# Designing an antibody against an FMN-binding domain-containing protein

The target is an FMN-binding domain-containing protein, with this sequence: MNLKYIVMLVVFLVYQNISLPKNIQKKVDKEISETFQVETFQFNPFKVPAEISKQLPSEFGSDNFFQIQTNNKLLGYAYVSKAPSKTDQFDYLVLLDAELVVLNAKVLVYREDYGGEIGSKRWLKQFVGKTQNDDLRYGDNIMAISGATISVRSMTAAMNNLLQSLKILHSKEII

The starting antibody Fv, numbered sequentially along each chain, is: VH: EVQLQQSGAELVRPGALVKLSCKASGFTFTSHLMHWVKQRPEQGLEWIGWILPSSGITIYDPRFRGKASITADTSSNTAYLQLSSLTSEDAAVYYCATLKIRRDTASDYWGQGTTLTVSA VL: DIQMTQSPSSLFASLGGKVTITCKASQDISNIVAWFQHKPGKGPRLLIHYTDRLQPGIPSRFSGSGSGRDYSFSISNLEPEDIATYYCLQLYDGFTFGGGTKLEIK

This is the structural model for those sequences.
């Protein structure tokens, strides 16, 4: 493979920042800075092999799972994805430390008239401290919100699927 | 143009398992909830559940837990409804649909329906 | 679990007339109600969402109203193409269809 084409491809991908839309990236950057207490950081896509990603409960695409580093030290990971609400989808962020402990969870975009209570800090703090060794169950170890049952079930399922996916990836020594 | 093309009529025996399909075109399959709805002449329409294909996350009406399983294949833009332990009460027309219904806007698209007959 | 009681189950009406169909929810559903038309051999079709908001392309002779637990759907100036079964749907919490109303025109 010609070196010129390799360099052009790398530069093209970096400059386009095909990972996230600008408005989503801005929100993610703010949460990373606040959660990890850093002013600058490296935000690089983490690739999961396609044959493995097909086996995972959560979706791992080309632009939704990232390593967060500073001075070549791994701080943790960011997972950005979508989950269903009543008749649409919402965007969410999960920040994990290098040991795969959930440090923060946030709803980035919500598109329904009702059920947005899943975006409250009080409810989302239930996920902080969870790891790939936890099983999350709506109405058991994750409290319900009256009037938002579909979105709460969906967010709980999304978080549990992520933790189970990280368990598989960790057991396969991919992360 | 949006289309939801459902699989053909099924004739099955009690206790069997069946898998119905719904192939989508004309919209971004991975970003739309795919609903399944059961229709019986005297009982009307019943909502079964939905799936978000990109995440695989499903929600079911309590009456269909243990009966229905909804899946999606994003490589073929196809959603599936699997029904297990079939009885005469499962004989119905089954529809797939996309529904986005909010205060200010709404849209719906429906498949043509799949007739399931359960014969002793 | 929210129940929707739709009445009547069937209607006979004259061309040019008016009919009204009602749905009663088991609890307040905050106007989050839709109305569907279903004809044999086709999938259902959304007519009205959020109680009274008419879908594009649906004639103004279709209308909806209500609040709280009590909702109504009306068709005025009935035409032969209106022969169908009509359903309400609540989507405040979960999804529940009413039992349906079969409209026939004599």
């Amino acid at each position: 493979m010609n070196l010129k084409y390799i360099v052009m491809l790398v530069v093209f991908l970096v400059y386009q920042n095909i990972s996230l839309p600008k408005n989503i990236q801005k929100k993610v950057d703010k949460e990373i800075s606040e959660t990890f207490q850093v002013e600058t950081f490296q935000f690089n896509p983490f690739k999961v092999p396609a044959e493995i990603s097909k086996q995972l409960p959560s979706e791992f695409g080309s632009d939704n799972f990232f390593q967060i580093q500073t001075n070549n030290k791994l701080l943790g990971y960011a997972y950005v994805s979508k989950a269903p609400s009543k008749t649409d989808q919402f965007d969410y962020l999960v920040l994990l430390d290098a040991e795969l402990v959930v440090l923060n969870a946030k709803v980035l975009v919500y598109r329904e008239d009702y059920g947005g209570e899943i975006g409250s800090k009080r409810w989302l703090k239930q996920f902080v401290g969870k790891t790939q060794n936890d099983d999350l169950r709506y109405g058991d170890n994750i409290m319900a919100i009256s009037g938002a049952t579909i979105s709460v079930r969906s967010m709980t399922a999304a978080m549990n699927n992520l933790l189970q996916s990280l368990k598989i990836l960790h057991s396969k020594e991919i992360i | 143009e949006v289309q939801l093309q459902q699989s053909g009529a099924e004739l099955v025996r009690p206790g069997a398992l069946v898998k119905l399909s719904c192939k989508a075109s004309g919209f971004t399959f991975t970003s739309h909830l795919m609903h399944w709805v059961k229709q019986r002449p005297e009982q009307g329409l019943e909502w079964i559940g939905w799936i978000l294909p990109s995440s695989g996350i499903t929600i079911y009406d309590p009456r269909f837990r243990g009966k229905a399983s909804i899946t999606a294949d994003t490589s073929s833009n196809t959603a599936y409804l699997q029904l297990s332990s079939l009885t005469s009460e499962d004989a119905a027309v089954y529809y797939c649909a996309t529904l986005k219904i909010r205060r200010d806007t709404a849209s719906d698209y429906w498949g043509q329906g799949t007739t399931l007959t359960v014969s002793a | 679990d929210i129940q929707m009681t739709q009445s009547p189950s069937s209607l006979f009406a004259s061309l040019g007339g008016k009919v009204t169909i009602t749905c009663k929810a088991s609890q307040d559903i905050s106007n989050i109600v839709a109305w569907f038309q279903h004809k044999p051999g086709k999938g259902p079709r959304l007519l009205i969402h959020y109680t009274d908001r008419l879908q594009p392309g649906i004639p103004s002779r279709f209308s909806g109203s209500g609040s709280g637990r009590d909702y109504s759907f009306s068709i005025s100036n009935l035409e032969p193409e209106d022969i169908a079964t009509y359903y309400c749907l609540q989507l405040y919490d979960g999804f529940t269809f009413g039992g349906g109303t079969k409209l026939e025109i004599k």

All structures and binding effects described here are predicted by computation, not measured in a laboratory.

## CDR-H1 and the light-chain loops

Q: What happens when VH Leu33, in CDR-H1, is changed to Glu?

A: The mutant ranks far worse than the baseline, which is the best design so far and at present the starting Fv. Leucine lies against the target's Pro84 and Thr87, whereas with glutamate no reliable bound structure emerges. A plausible reading is that this spot needs nonpolar packing, which a carboxylate supplies poorly. Leu33 stays.

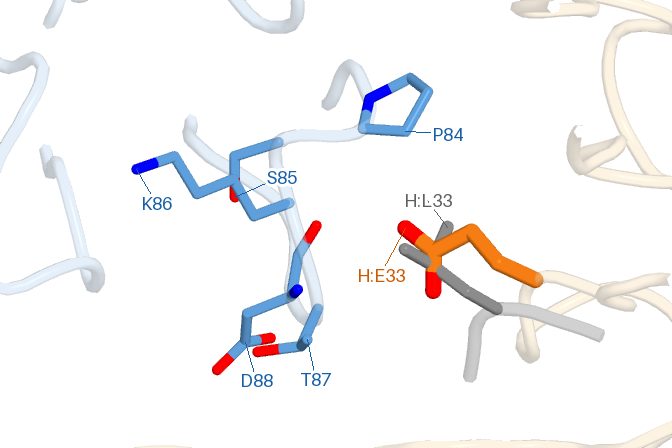
VH Leu33 to Glu beside target residues Pro84 to Asp88, with the old side chain in gray, the new one in orange and the target in blue. Dashes in these pictures mark polar contacts in a single prediction; a bond that most other predictions lack is treated as absent in the text.

Q: How does VL Ile32 to Arg, in CDR-L1, compare?

A: It ranks about level with the baseline. Both side chains rest against the target's Tyr114. Arginine's long stem and flat tip can each lie along an aromatic ring, so it may simply do the same job as isoleucine. The substitution is not kept.

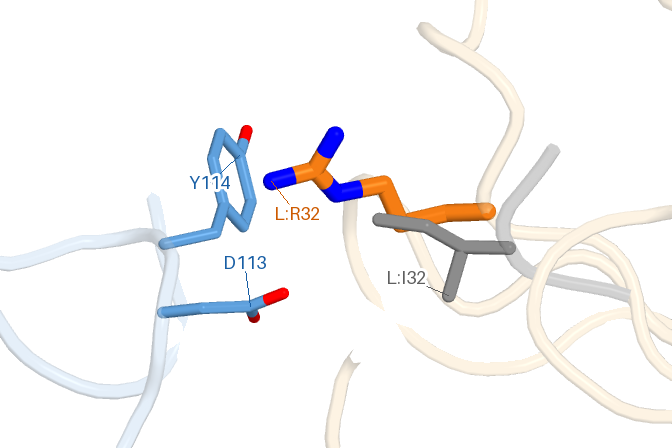
VL Ile32 to Arg, with the target's Asp113 and Tyr114.

Q: What is the effect of VL Ser30 to Tyr, in the same loop?

A: The score is essentially unchanged. Serine touches the target's Tyr114, but the larger tyrosine finds no consistent partner. Elsewhere, VH Leu33 gains contact with the target's Asp88, and VH Ile57 loses contact with its Ala157. The serine's contact appears dispensable, but without an improvement the baseline stands.

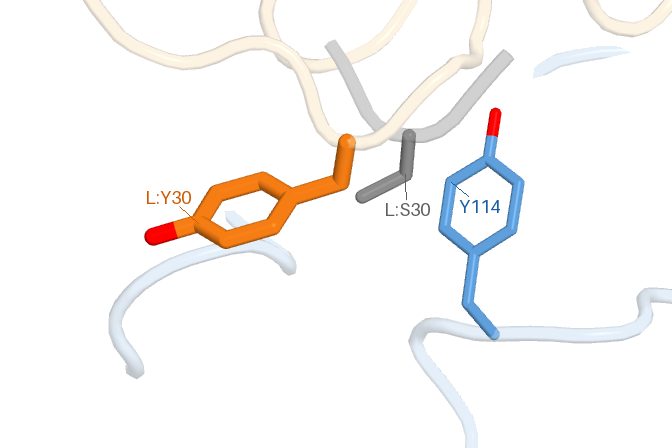
VL Ser30 to Tyr, with the target's Tyr114.

Q: How does VL Leu91 to Tyr, in CDR-L3, fare?

A: In silico, it performs much like the baseline. Leucine nestles against the target's Lys86 and hydrogen-bonds to it through the antibody's backbone. Tyrosine gives up the packing but preserves the bond, which suggests that the main chain matters more here than the side chain. Leu91 remains.

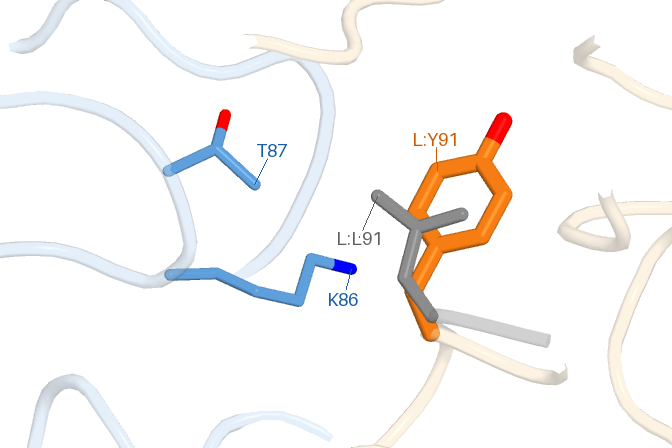
VL Leu91 to Tyr, with the target's Lys86 and Thr87.

## The heavy chain around the target's Pro84

Q: What follows from VH Leu52 to Ile, in CDR-H2?

A: This mutant is far inferior by the score. Leucine sits against the target's Ala83 and Pro84, while the isoleucine complex cannot be modelled with confidence. The two residues are isomers, so shape is a likelier cause than hydrophobicity. Isoleucine branches at the beta carbon, next to the backbone, where there may be little room. The substitution is dropped.

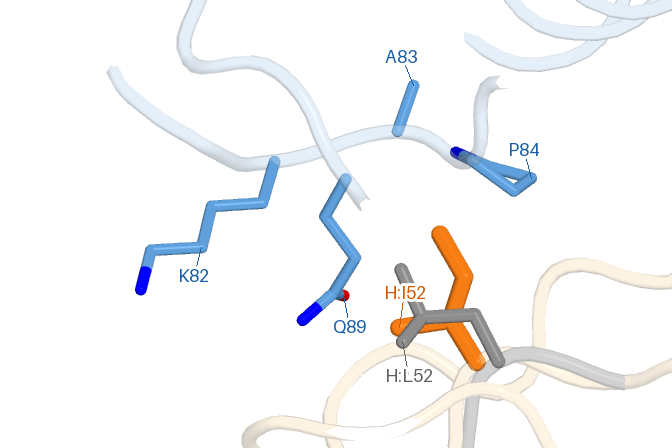
VH Leu52 to Ile, with the target's Lys82, Ala83, Pro84 and Gln89.

Q: And what of VH Ile57 to Leu, further along CDR-H2?

A: It underperforms the baseline in silico by a wide margin. Isoleucine spans the target's Pro84 and the helix residues Ala157 and Ala158. Leucine keeps these partners and also reaches the target's Ala83, so the contacts do not explain the decline. Its different branching might strain the fit. Touching more of the target is evidently no guarantee of a better rank, and Ile57 stays.

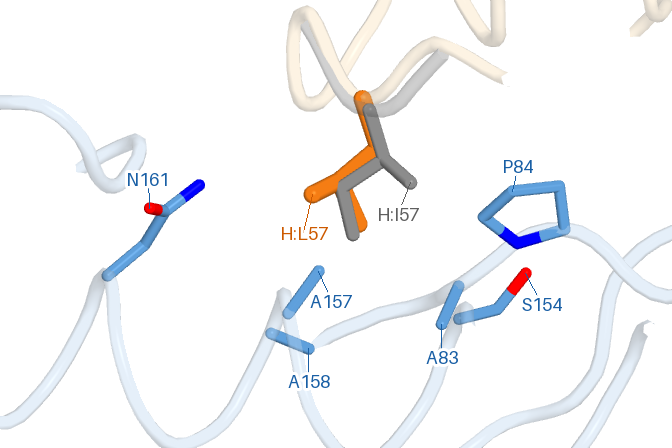
VH Ile57 to Leu, with target residues including Ala83, Pro84, Ala157 and Ala158.

Q: Back in CDR-H1, what does VH Leu33 to Trp do?

A: The design ranks far worse. Leucine's fit against the target's Pro84 and Thr87 gives way to a complex with no dependable arrangement. Tryptophan offers ample nonpolar surface, but its double ring is probably too bulky. Together with the glutamate result, this suggests that both size and chemistry are constrained, and leucine is retained.

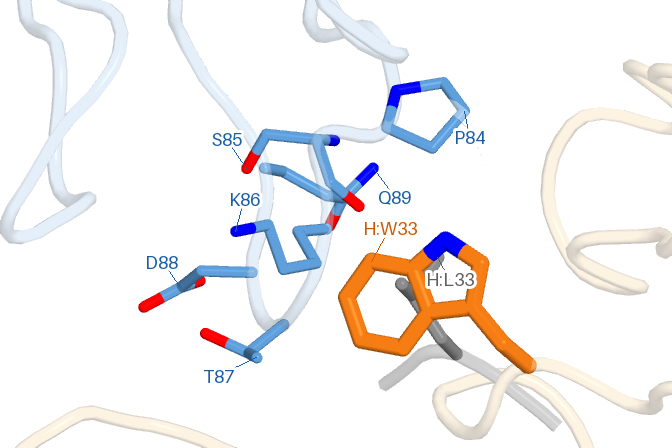
VH Leu33 to Trp, with the target stretch from Pro84 to Gln89.

Q: How does the design respond to VH Ser54 to Phe, in CDR-H2?

A: It outperforms the baseline in silico. Serine only grazes the target's Glu59 and Gln89, whereas phenylalanine settles against its Glu59 and Lys82. Although both partners are charged, their side chains have hydrocarbon stems on which a ring can lie. The gain plausibly comes from covering surface that serine leaves unused. Phe54 becomes part of the baseline.

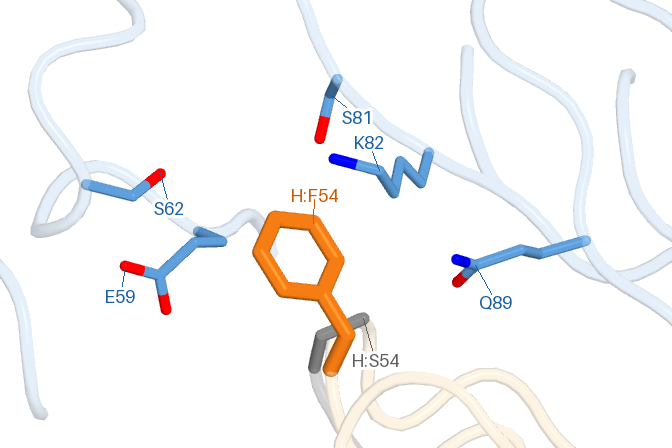
VH Ser54 to Phe, with target residues including Glu59, Lys82 and Gln89.

Q: What about the next position, VH Ser55 to Ala?

A: By the score, the mutant is inferior to the Phe54 baseline. Serine brushes the target's Pro57, Lys82 and Pro84, and alanine still brushes Pro57 and Lys82. So faint a difference hardly accounts for the result. The serine hydroxyl may help shape the CDR-H2 turn, though this is conjecture. Ser55 is kept.

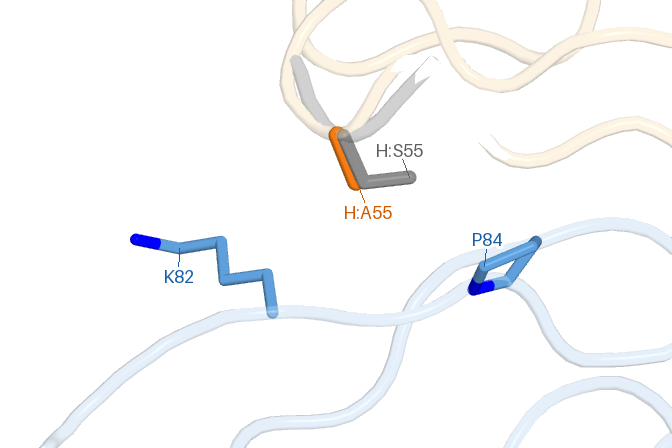
VH Ser55 to Ala, with the target's Lys82 and Pro84.

## CDR-H3 and the other heavy-chain loops

Q: Where does VH Lys100 to Arg, in CDR-H3, rank?

A: It ranks about even with the baseline. Either residue lies against the target's Asp88 and forms a salt bridge with it. A positive charge on a long side chain seems to serve in both forms, and lysine stays.

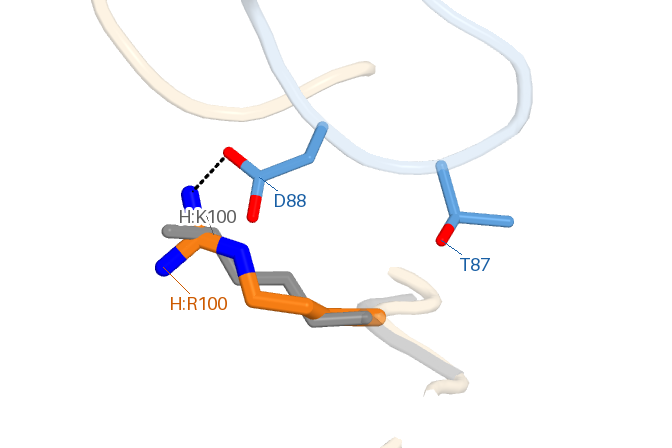
VH Lys100 to Arg, with the target's Thr87 and Asp88.

Q: What comes of VH Ile101 to Leu, also in CDR-H3?

A: There is no appreciable change in the score. Residue 101 hydrogen-bonds to the target's Thr87 through its own backbone, which leucine does equally well. VH Arg103 picks up a hydrogen bond to the target's Tyr114, but the mutant gains no overall advantage and is not adopted.

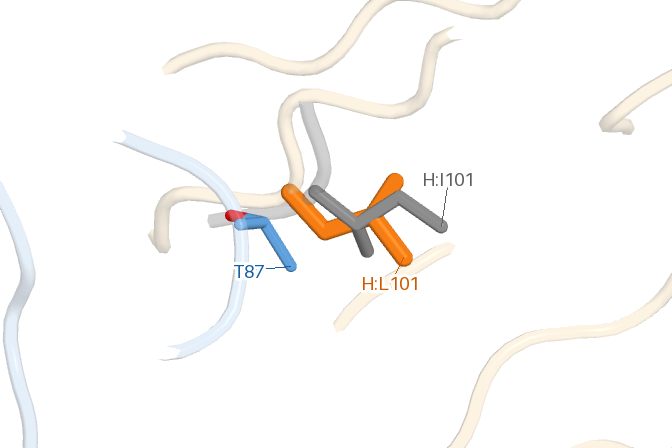
VH Ile101 to Leu, with the target's Thr87.

Q: What is the result of VH Leu33 to Gly, in CDR-H1?

A: The mutant underperforms heavily in silico. In the current baseline, leucine contacts the target's Pro84, Thr87 and Asp88, while glycine holds no lasting contact. VH Trp50 also changes partners: it meets the target's Ser85, Thr87 and Asp88, but loses both its contact with Ile150 and its hydrogen bond to the backbone of Lys86.

Removing the side chain probably leaves a gap around which the interface rearranges. With Glu, Trp and Gly all far behind, position 33 appears to need a medium-sized nonpolar residue, and leucine remains.

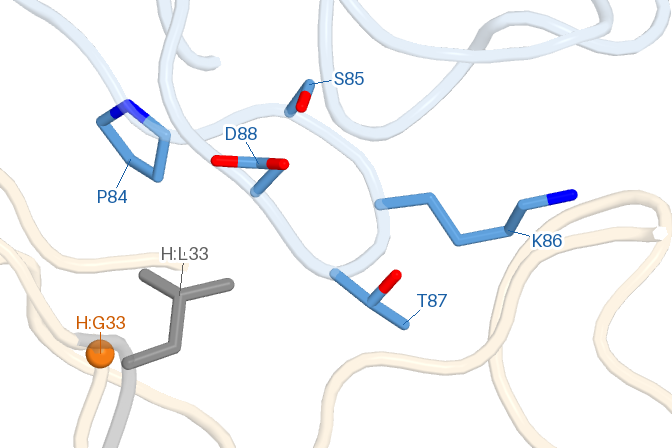
VH Leu33 to Gly, with target residues Pro84 to Asp88.

Q: Returning to CDR-H2, how does VH Leu52 to Asp perform?

A: It ranks better than the baseline. Leucine at this stage touches the target's Ala83, Pro84 and Gln89. Aspartate lets go of Ala83, stays against Pro84 and forms a hydrogen bond with Gln89. The backbone of VH Thr30 gains a hydrogen bond to the same glutamine.

The likely benefit is that a polar target residue now has polar partners. Aspartate also branches at the gamma carbon, as leucine does, which fits the idea that isoleucine's trouble is its shape. Asp52 joins Phe54 in the baseline.

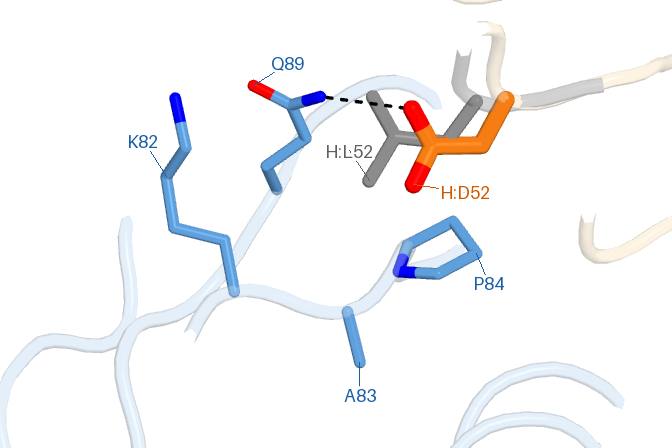
VH Leu52 to Asp, with the target's Lys82, Ala83, Pro84 and Gln89.

Q: What does VH Leu99 to Met, in CDR-H3, bring?

A: It is neither superior nor inferior by the score. Both side chains only skim the target's Thr87. Exchanging similar nonpolar residues so far from the target's surface probably alters little, and Leu99 stays.

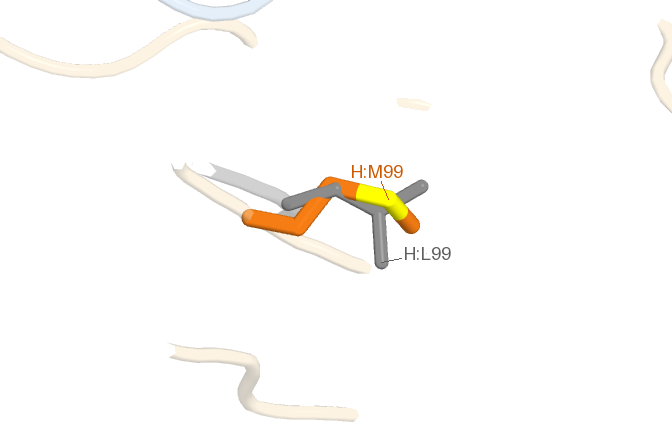
VH Leu99 to Met, with no target residue near enough to be drawn.

Q: How does VH Ile101 to Thr, in the same loop, compare?

A: The two designs rank about the same. The backbone hydrogen bond to the target's Thr87 persists. Elsewhere, VH Arg102 comes to rest against the target's Arg111, and VL Leu91 loses its packing with the target's Lys86. Ile, Leu and Thr all perform alike at position 101, as expected if the main chain does the work. The baseline is unchanged.

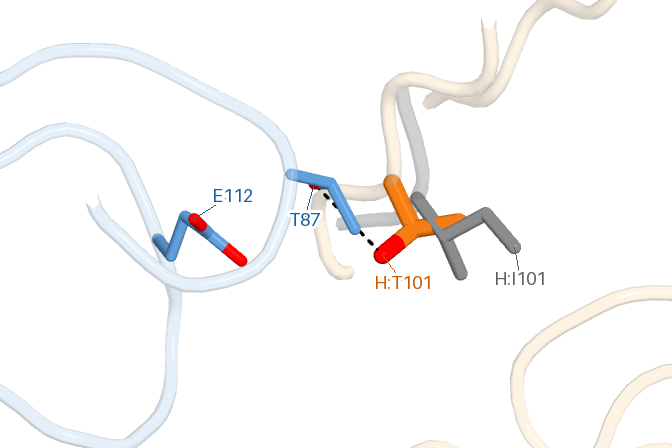
VH Ile101 to Thr, with the target's Thr87 and Glu112.

## The resulting interface

The best design carries VH Ser54 to Phe and VH Leu52 to Asp. It ranks far better than the starting Fv, and its interface is predicted with confidence.

Its sequence is: VH: EVQLQQSGAELVRPGALVKLSCKASGFTFTSHLMHWVKQRPEQGLEWIGWIDPFSGITIYDPRFRGKASITADTSSNTAYLQLSSLTSEDAAVYYCATLKIRRDTASDYWGQGTTLTVSA VL: DIQMTQSPSSLFASLGGKVTITCKASQDISNIVAWFQHKPGKGPRLLIHYTDRLQPGIPSRFSGSGSGRDYSFSISNLEPEDIATYYCLQLYDGFTFGGGTKLEIK

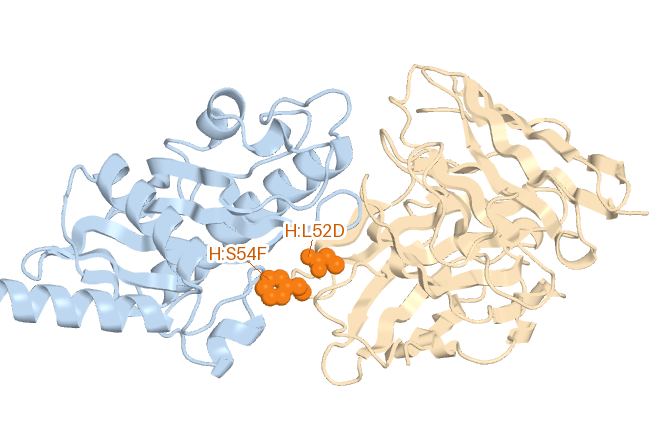
The whole final complex, with the target in pale blue, the antibody in pale orange and the side chains that differ from the start as orange spheres.

The predictions favor a close fit around the target's Pro84 and the loop that follows it. That means a medium-sized nonpolar leucine at VH 33, and isoleucine at VH 57 to reach across to the target's Ala157 and Ala158. They also favor a short hydrogen-bond acceptor, aspartate, at VH 52 for the target's Gln89, a phenylalanine ring at VH 54 for its Glu59 and Lys82, and serine at VH 55.

Other modelled contacts complete the site. Lysine or arginine at VH 100 pairs with the target's Asp88, and the backbones of VH 101 and VL 91 bond to its Thr87 and Lys86, respectively. VH Trp50 and VL Phe95 both lie against the target's Ile150, and VL Asp93 bonds to its Thr149, though these antibody residues are untested by substitution. The changes tried at VL 30, 32 and 91 and at VH 99 and 101 make little difference.

The predictions argue against an acidic, bulky or absent side chain at VH 33, and against alanine at VH 55. They also disfavor isoleucine at VH 52 and leucine at VH 57, where merely moving a branch in the side chain carries a large computed cost.